Mutating a minibinder against an Aliivibrio UPF0033 protein

The target is a UPF0033 domain-containing protein from Aliivibrio.

Target sequence: METRTLDLSHYRCPMSLLLAKRTTQSLVQNEKLDIKVVDKTSLTDIIKYFEHNAFDIHVEHGESCSLLTVNKK

Starting binder sequence: SNNIEMRRIKAGGRVFVVIFEEGKPEPTIFSVPEHGEEEESAARVLNFVVRVLKRAGFPLDDEDKRIVVASFKRAFNAQ

Predicted complex (target, then binder):
Amino acid sequence: METRTLDLSHYRCPMSLLLAKRTTQSLVQNEKLDIKVVDKTSLTDIIKYFEHNAFDIHVEHGESCSLLTVNKK
Amino acid sequence: SNNIEMRRIKAGGRVFVVIFEEGKPEPTIFSVPEHGEEEESAARVLNFVVRVLKRAGFPLDDEDKRIVVASFKRAFNAQ
């Protein structure tokens, strides 16, 4: 399993979600993507998007950012 | 660059949707009614965003367009 990283710390909606979606569309089965997010609205939107699609997600909240781990089922 | 940022400003019974494009010195401003015409206003904003991002090498599919519209409605209704 290969892990890729997407840093969205400089983006807000709608671009943050568009980039997250575009990056995850290139994932293969069981490939993992780590997404760094600062903007709270972006995080909420991205979580909602992946929950409604065929992805496994895990979120770790930090002081200044959140790390969202996504893999395709 | 393909970064855009959408903000809302209320003034004088109108809502101003302000779109900043990375690398541009001035934003694009849409003046929309505070109430009503939400769908027409969303269409104008969407058409602008589609053209900007296409020029930046980021063409939008139908789902992407719905994401942009949802972002507009959130900015429009945020108070």

All structures and binding effects here are computed, not measured.

How does a binder with asparagine 3 to leucine, phenylalanine 58 to aspartate and isoleucine 67 to methionine fare against the starting design, our first baseline?

Prediction: It fares worse, so the baseline stays. Phe58 lies against the target's Met15, Leu18, Leu19 and Arg22, whereas Asp58 keeps only polar links to Arg22. Leu3 hardly reaches the target's Tyr11, Met67 adds contact with its Lys21, and the binder shifts. Uncovering the hydrophobic patch is a plausible cost, though the mutations are not tested separately.

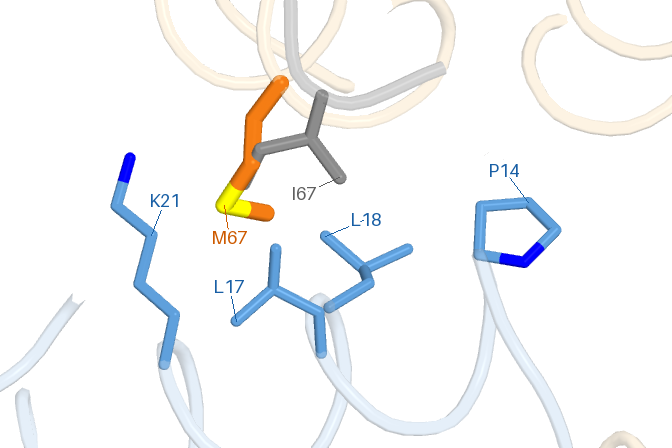
Isoleucine 67 to methionine near the target's Pro14, Leu17, Leu18 and Lys21, with the old side chain gray, the new one orange and target residues blue. Here and below, any dashes link polar atoms that lie close in one sampled model; the discussion ignores those that don't recur across predictions.

Does combining asparagine 3 to tyrosine, leucine 53 to phenylalanine and arginine 74 to asparagine improve affinity?

Prediction: No, affinity drops. Asn74 loses the arginine's salt bridge to the target's Asp45 and its contact with Thr41, probably being too short as well as uncharged. Phe53 meets the target's Met15 as leucine does, while Tyr3 only grazes its Tyr11. Any of these mutations could contribute.

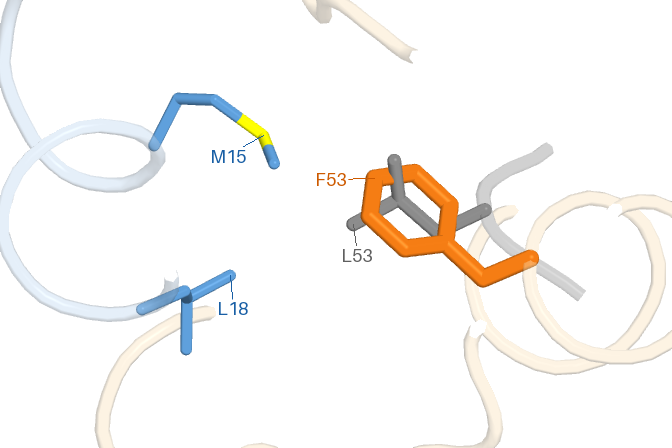
Leucine 53 to phenylalanine beside the target's Met15 and Leu18.

With isoleucine 4 to valine, phenylalanine 58 to valine and aspartate 64 to glutamate, does the binder hold the target more tightly or more loosely?

Prediction: Much more loosely. Glu64 preserves the salt bridges to the target's Lys21 and Arg22, and position 4 is marginal before and after. Val58, however, gives up the ring's contacts with the target's Met15, Leu18 and Leu19, and the binder's Glu63 loses a hydrogen bond to the target's Tyr49. Suspicion again falls on removing Phe58, without proof.

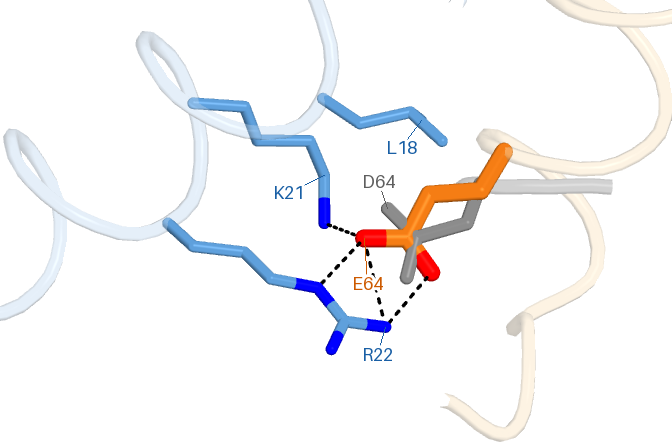
Aspartate 64 to glutamate with the target's Leu18, Lys21 and Arg22.

What affinity change is expected from phenylalanine 76 to tyrosine?

Prediction: None to speak of. Neither ring at this site in the binder's second helix makes lasting contact with the target, so the added hydroxyl apparently has nothing to offer. Phe76 stays.

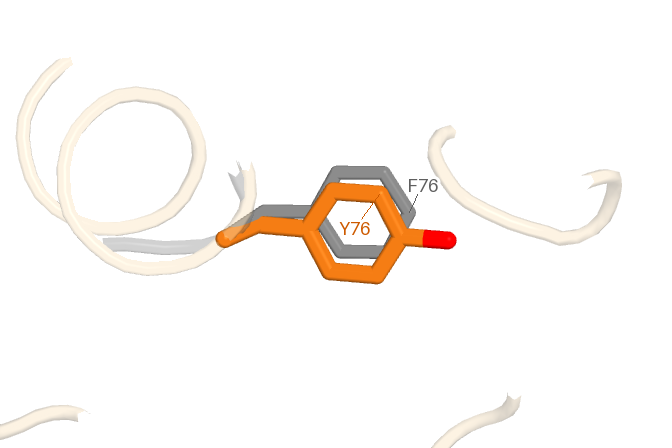
Phenylalanine 76 to tyrosine, with no target residue near enough to draw.

How does the arginine 74 to isoleucine mutant compare with the baseline?

Prediction: It fares worse. Isoleucine cannot pair with the target's Asp45 and also loses touch with Thr41, while the binder's Ser71 comes off the target's Pro14. As a lone mutation, this supports the inference that the second helix needs a long, positive side chain here.

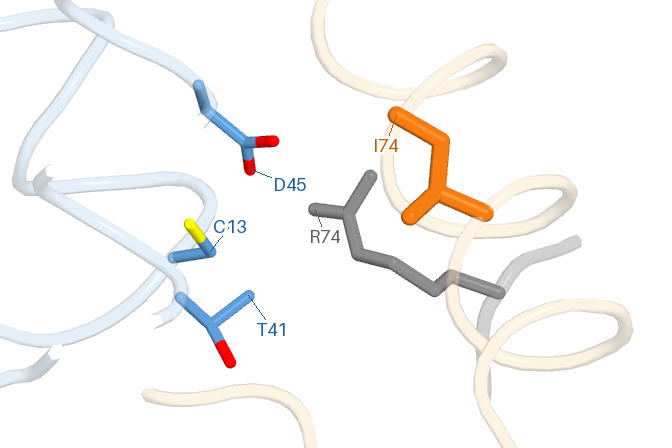
Arginine 74 to isoleucine with the target's Cys13, Thr41 and Asp45.

Is affinity improved by leucine 60 to tyrosine, aspartate 61 to tyrosine and aspartate 64 to asparagine together?

Prediction: No, it drops sharply, and the mutant cannot be placed reliably on the target. In the baseline, Leu60 brushes the target's Leu18, Asp61 pairs with its Lys21, and Asp64 pairs with both Lys21 and Arg22. Removing two negative charges opposite this positive patch is a likely cause, though the added bulk may matter too.

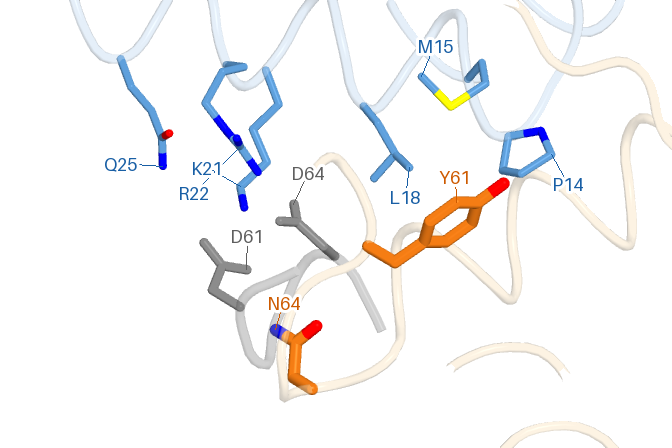
Aspartate 64 to asparagine and aspartate 61 to tyrosine, overlaid on the baseline pose near the target's Leu18, Lys21 and Arg22.

Do glutamate 5 to isoleucine, methionine 6 to leucine and alanine 43 to serine make binding tighter or looser?

Prediction: Tighter, and this mutant becomes the baseline. On the binder's first strand, Leu6 settles against the target's Pro14, where methionine has no steady contact. Ile5 trades the glutamate's contact with the target's Arg12 for a light touch on His10 and Tyr11. Position 43 stays out of the interface. Nonpolar packing on the proline ring could explain the gain, but credit belongs to the set.

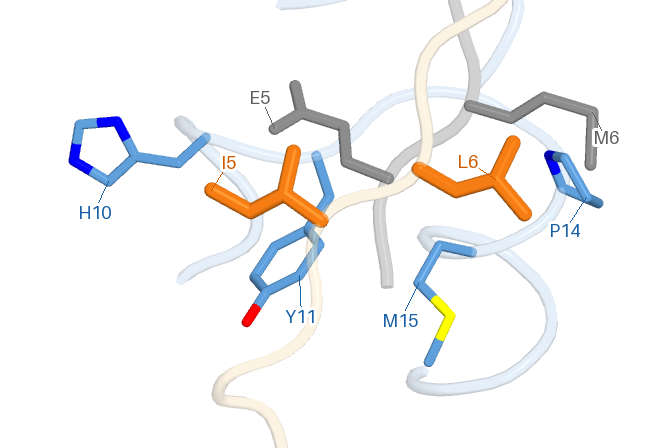
Glutamate 5 to isoleucine and methionine 6 to leucine near the target's His10, Tyr11, Pro14 and Met15, with the old binder overlaid on the new pose.

What is the expected effect on affinity of leucine 6 to arginine?

Prediction: A large decrease. The leucine's contact with the target's Pro14 disappears, and Arg6 finds no stable partner. A charged side chain seems poorly suited to that nonpolar ring, so Leu6 is kept.

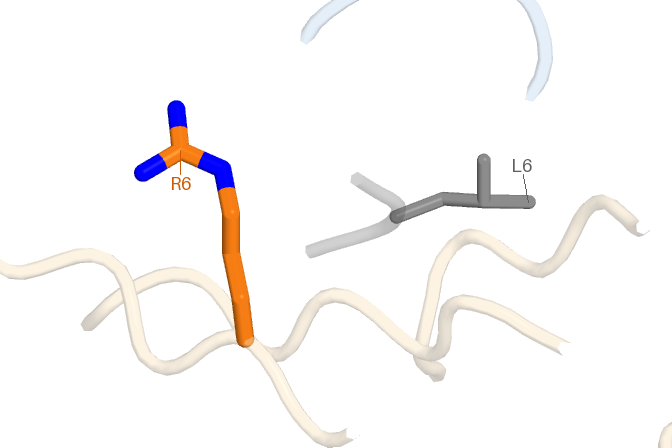
Leucine 6 to arginine, with the old binder overlaid on the new pose and no target residue within drawing range.

How does asparagine 2 to tryptophan fare against the baseline?

Prediction: It fares worse. Asn2, near the binder's amino terminus, only skims the target's Tyr11, and the much larger Trp2 merely skims Tyr11 and Met15. The neighbouring Asn3 actually gains contacts, so the interface does not explain the decline.

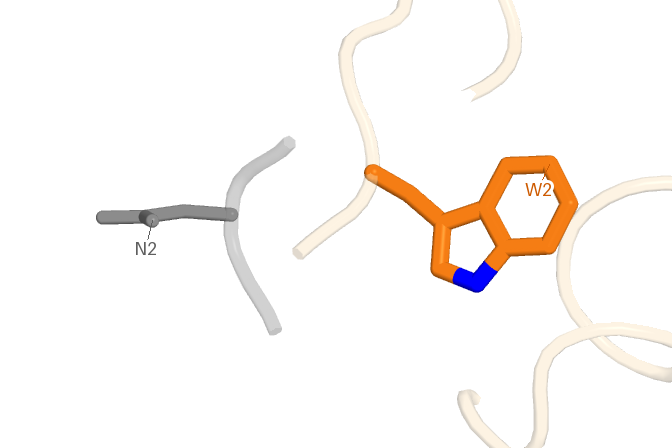
Asparagine 2 to tryptophan, with the old binder overlaid on the new pose and no target residue close enough to show.

Does threonine 28 to aspartate improve the binder's affinity?

Prediction: Yes, affinity improves, and Asp28 joins the baseline. Neither residue, on the binder's third strand, has a steady contact with the target. An effect on the binder's fold or overall charge is conceivable, but the contacts give no reason.

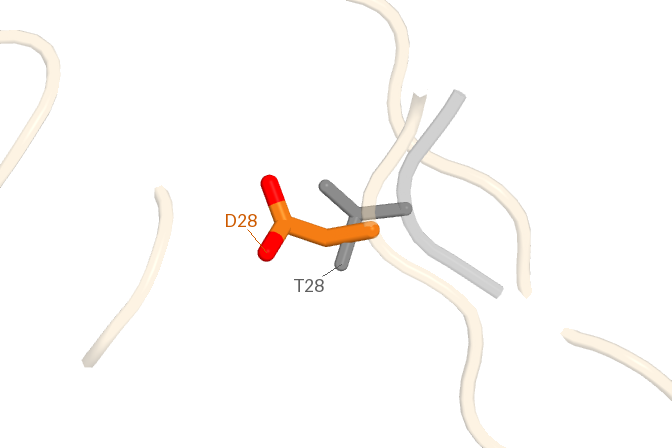
Threonine 28 to aspartate, with no target residue nearby to draw.

Does the arginine 8 to tyrosine mutant bind more tightly or more loosely than the baseline?

Prediction: More tightly, so it is carried forward. Arg8 donates a hydrogen bond to the backbone of the target's Cys13; Tyr8 instead rests against Pro14. The binder's Ser71 and Arg74 also gain contact with the target's Cys13 and Thr41, respectively. Aromatic rings often pack well on proline, which may outweigh the lost bond.

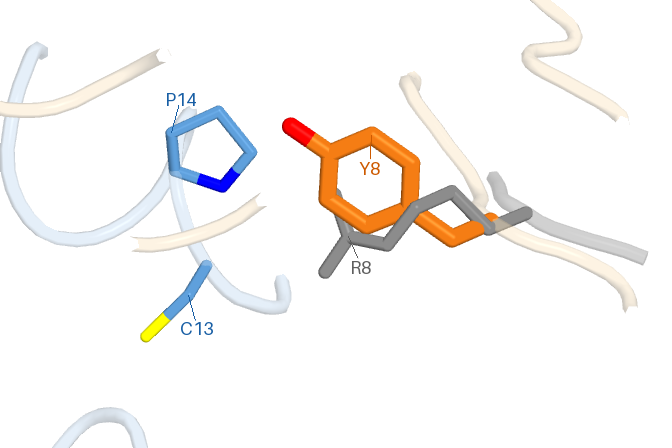
Arginine 8 to tyrosine beside the target's Cys13 and Pro14.

What affinity change is expected from isoleucine 4 to lysine, aspartate 64 to tyrosine and arginine 74 to aspartate?

Prediction: A large decrease, with no dependable binding arrangement. In the baseline, Ile4 lies on the target's Met15, Asp64 pairs with its Lys21 and Arg22, and Arg74 with its Asp45. The mutations would put a charge by the methionine, neutralize position 64 and set one aspartate against another. Each looks unfavorable, but their shares are unknown.

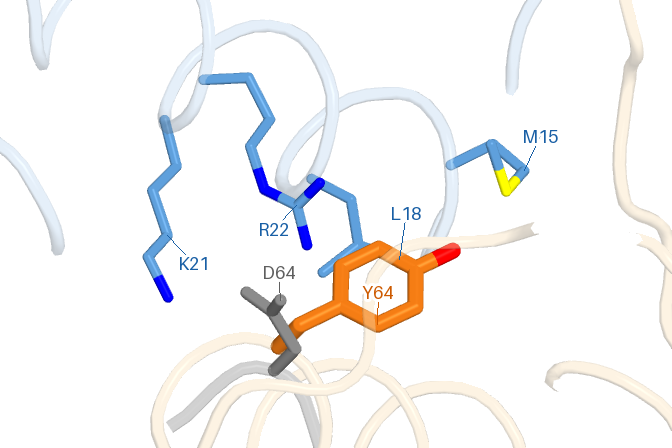
Aspartate 64 to tyrosine, overlaid on the baseline pose near the target's Met15, Leu18, Lys21 and Arg22.

How does the binder fare with leucine 53 to tryptophan?

Prediction: It fares far worse. From the first helix, Trp53 presses on the target's Met15, which leucine now scarcely reaches. But the binder's Ile4 and Phe58 both lose that methionine, and its Arg7 loses a hydrogen bond to the backbone of the target's His10. The large ring appears to displace more useful contacts than it supplies.

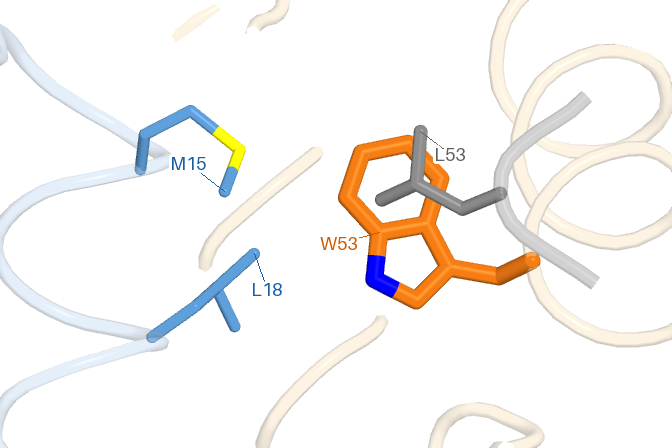
Leucine 53 to tryptophan beside the target's Met15 and Leu18.

Does proline 59 to alanine raise affinity?

Prediction: No, affinity is steady, and Pro59 stays. This loop residue hydrogen-bonds to the target's Arg22 through its backbone, and alanine does the same, which probably explains why the side chain matters little.

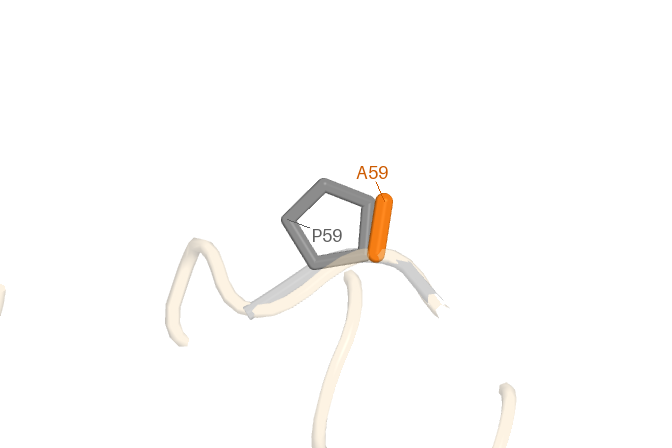
Proline 59 to alanine, with no target residue close enough to be drawn.

Is binding tighter or looser with isoleucine 5 to leucine, leucine 53 to lysine and isoleucine 67 to tryptophan?

Prediction: Far looser, and the model finds no trustworthy fit. The baseline has Ile5 on the target's Tyr11, Leu53 at the edge of its Met15, and Ile67 against its Leu17 and Leu18. Lysine would bring charge to a nonpolar area and tryptophan might crowd the two leucines, but neither is tested alone.

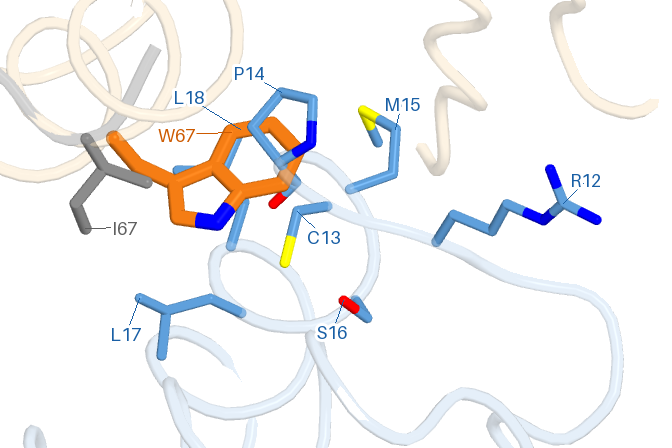
Isoleucine 67 to tryptophan, overlaid on the baseline pose near the target's Pro14, Met15, Leu17 and Leu18.

What change in affinity is expected for isoleucine 5 to methionine?

Prediction: Essentially none, and Ile5 remains. Met5 keeps the contact with the target's Tyr11 and extends to His10. The site seems to accept either hydrophobic side chain, with no evident reward for extra reach.

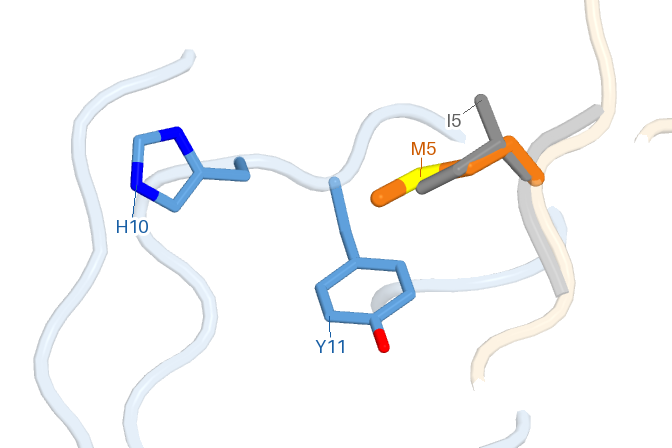
Isoleucine 5 to methionine beside the target's His10 and Tyr11.

The best design carries glutamate 5 to isoleucine, methionine 6 to leucine, arginine 8 to tyrosine, threonine 28 to aspartate and alanine 43 to serine. It is predicted to bind far better than the starting binder, with a confidently modelled interface.

Final binder sequence: SNNIILRYIKAGGRVFVVIFEEGKPEPDIFSVPEHGEEEESASRVLNFVVRVLKRAGFPLDDEDKRIVVASFKRAFNAQ

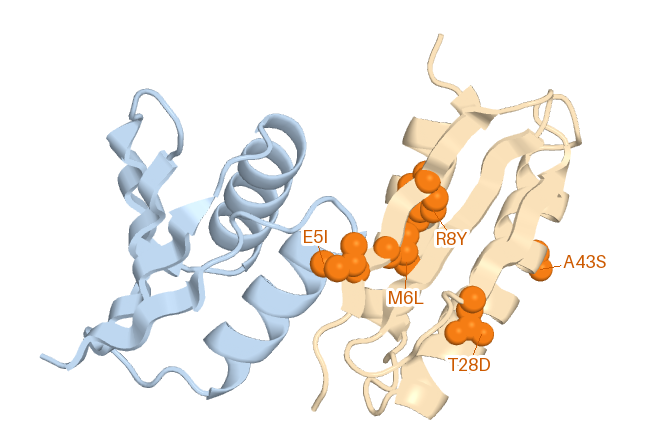
The final complex, with the target pale blue, the binder pale orange and side chains that differ from the start as orange spheres.

The predictions favor nonpolar cover for the target's hydrophobic patch. Binder residues Leu6, Tyr8 and Val68 gather around the target's Pro14. The binder's Ile4 and Phe58 share the target's Met15, with the Phe58 ring extending over Leu18 and Leu19, while the binder's Ile67 covers the target's Leu17 and Leu18. At binder position 5, isoleucine or methionine suits the target's Tyr11.

Around that patch, they favor matching charges: the binder's acidic Asp61, Glu63 and Asp64 facing the target's Lys21, with Asp64 also reaching Arg22, and the binder's long, basic Arg74 facing the target's Asp45. Asp28 is favored too, for reasons the contacts leave open.

Single mutations argue against arginine at binder position 6, isoleucine at 74 and tryptophan at 2 or 53. Combined mutations suggest, less firmly, that a design should also avoid shrinking Phe58, stripping charge from Asp61 and Asp64, or adding bulk at position 67.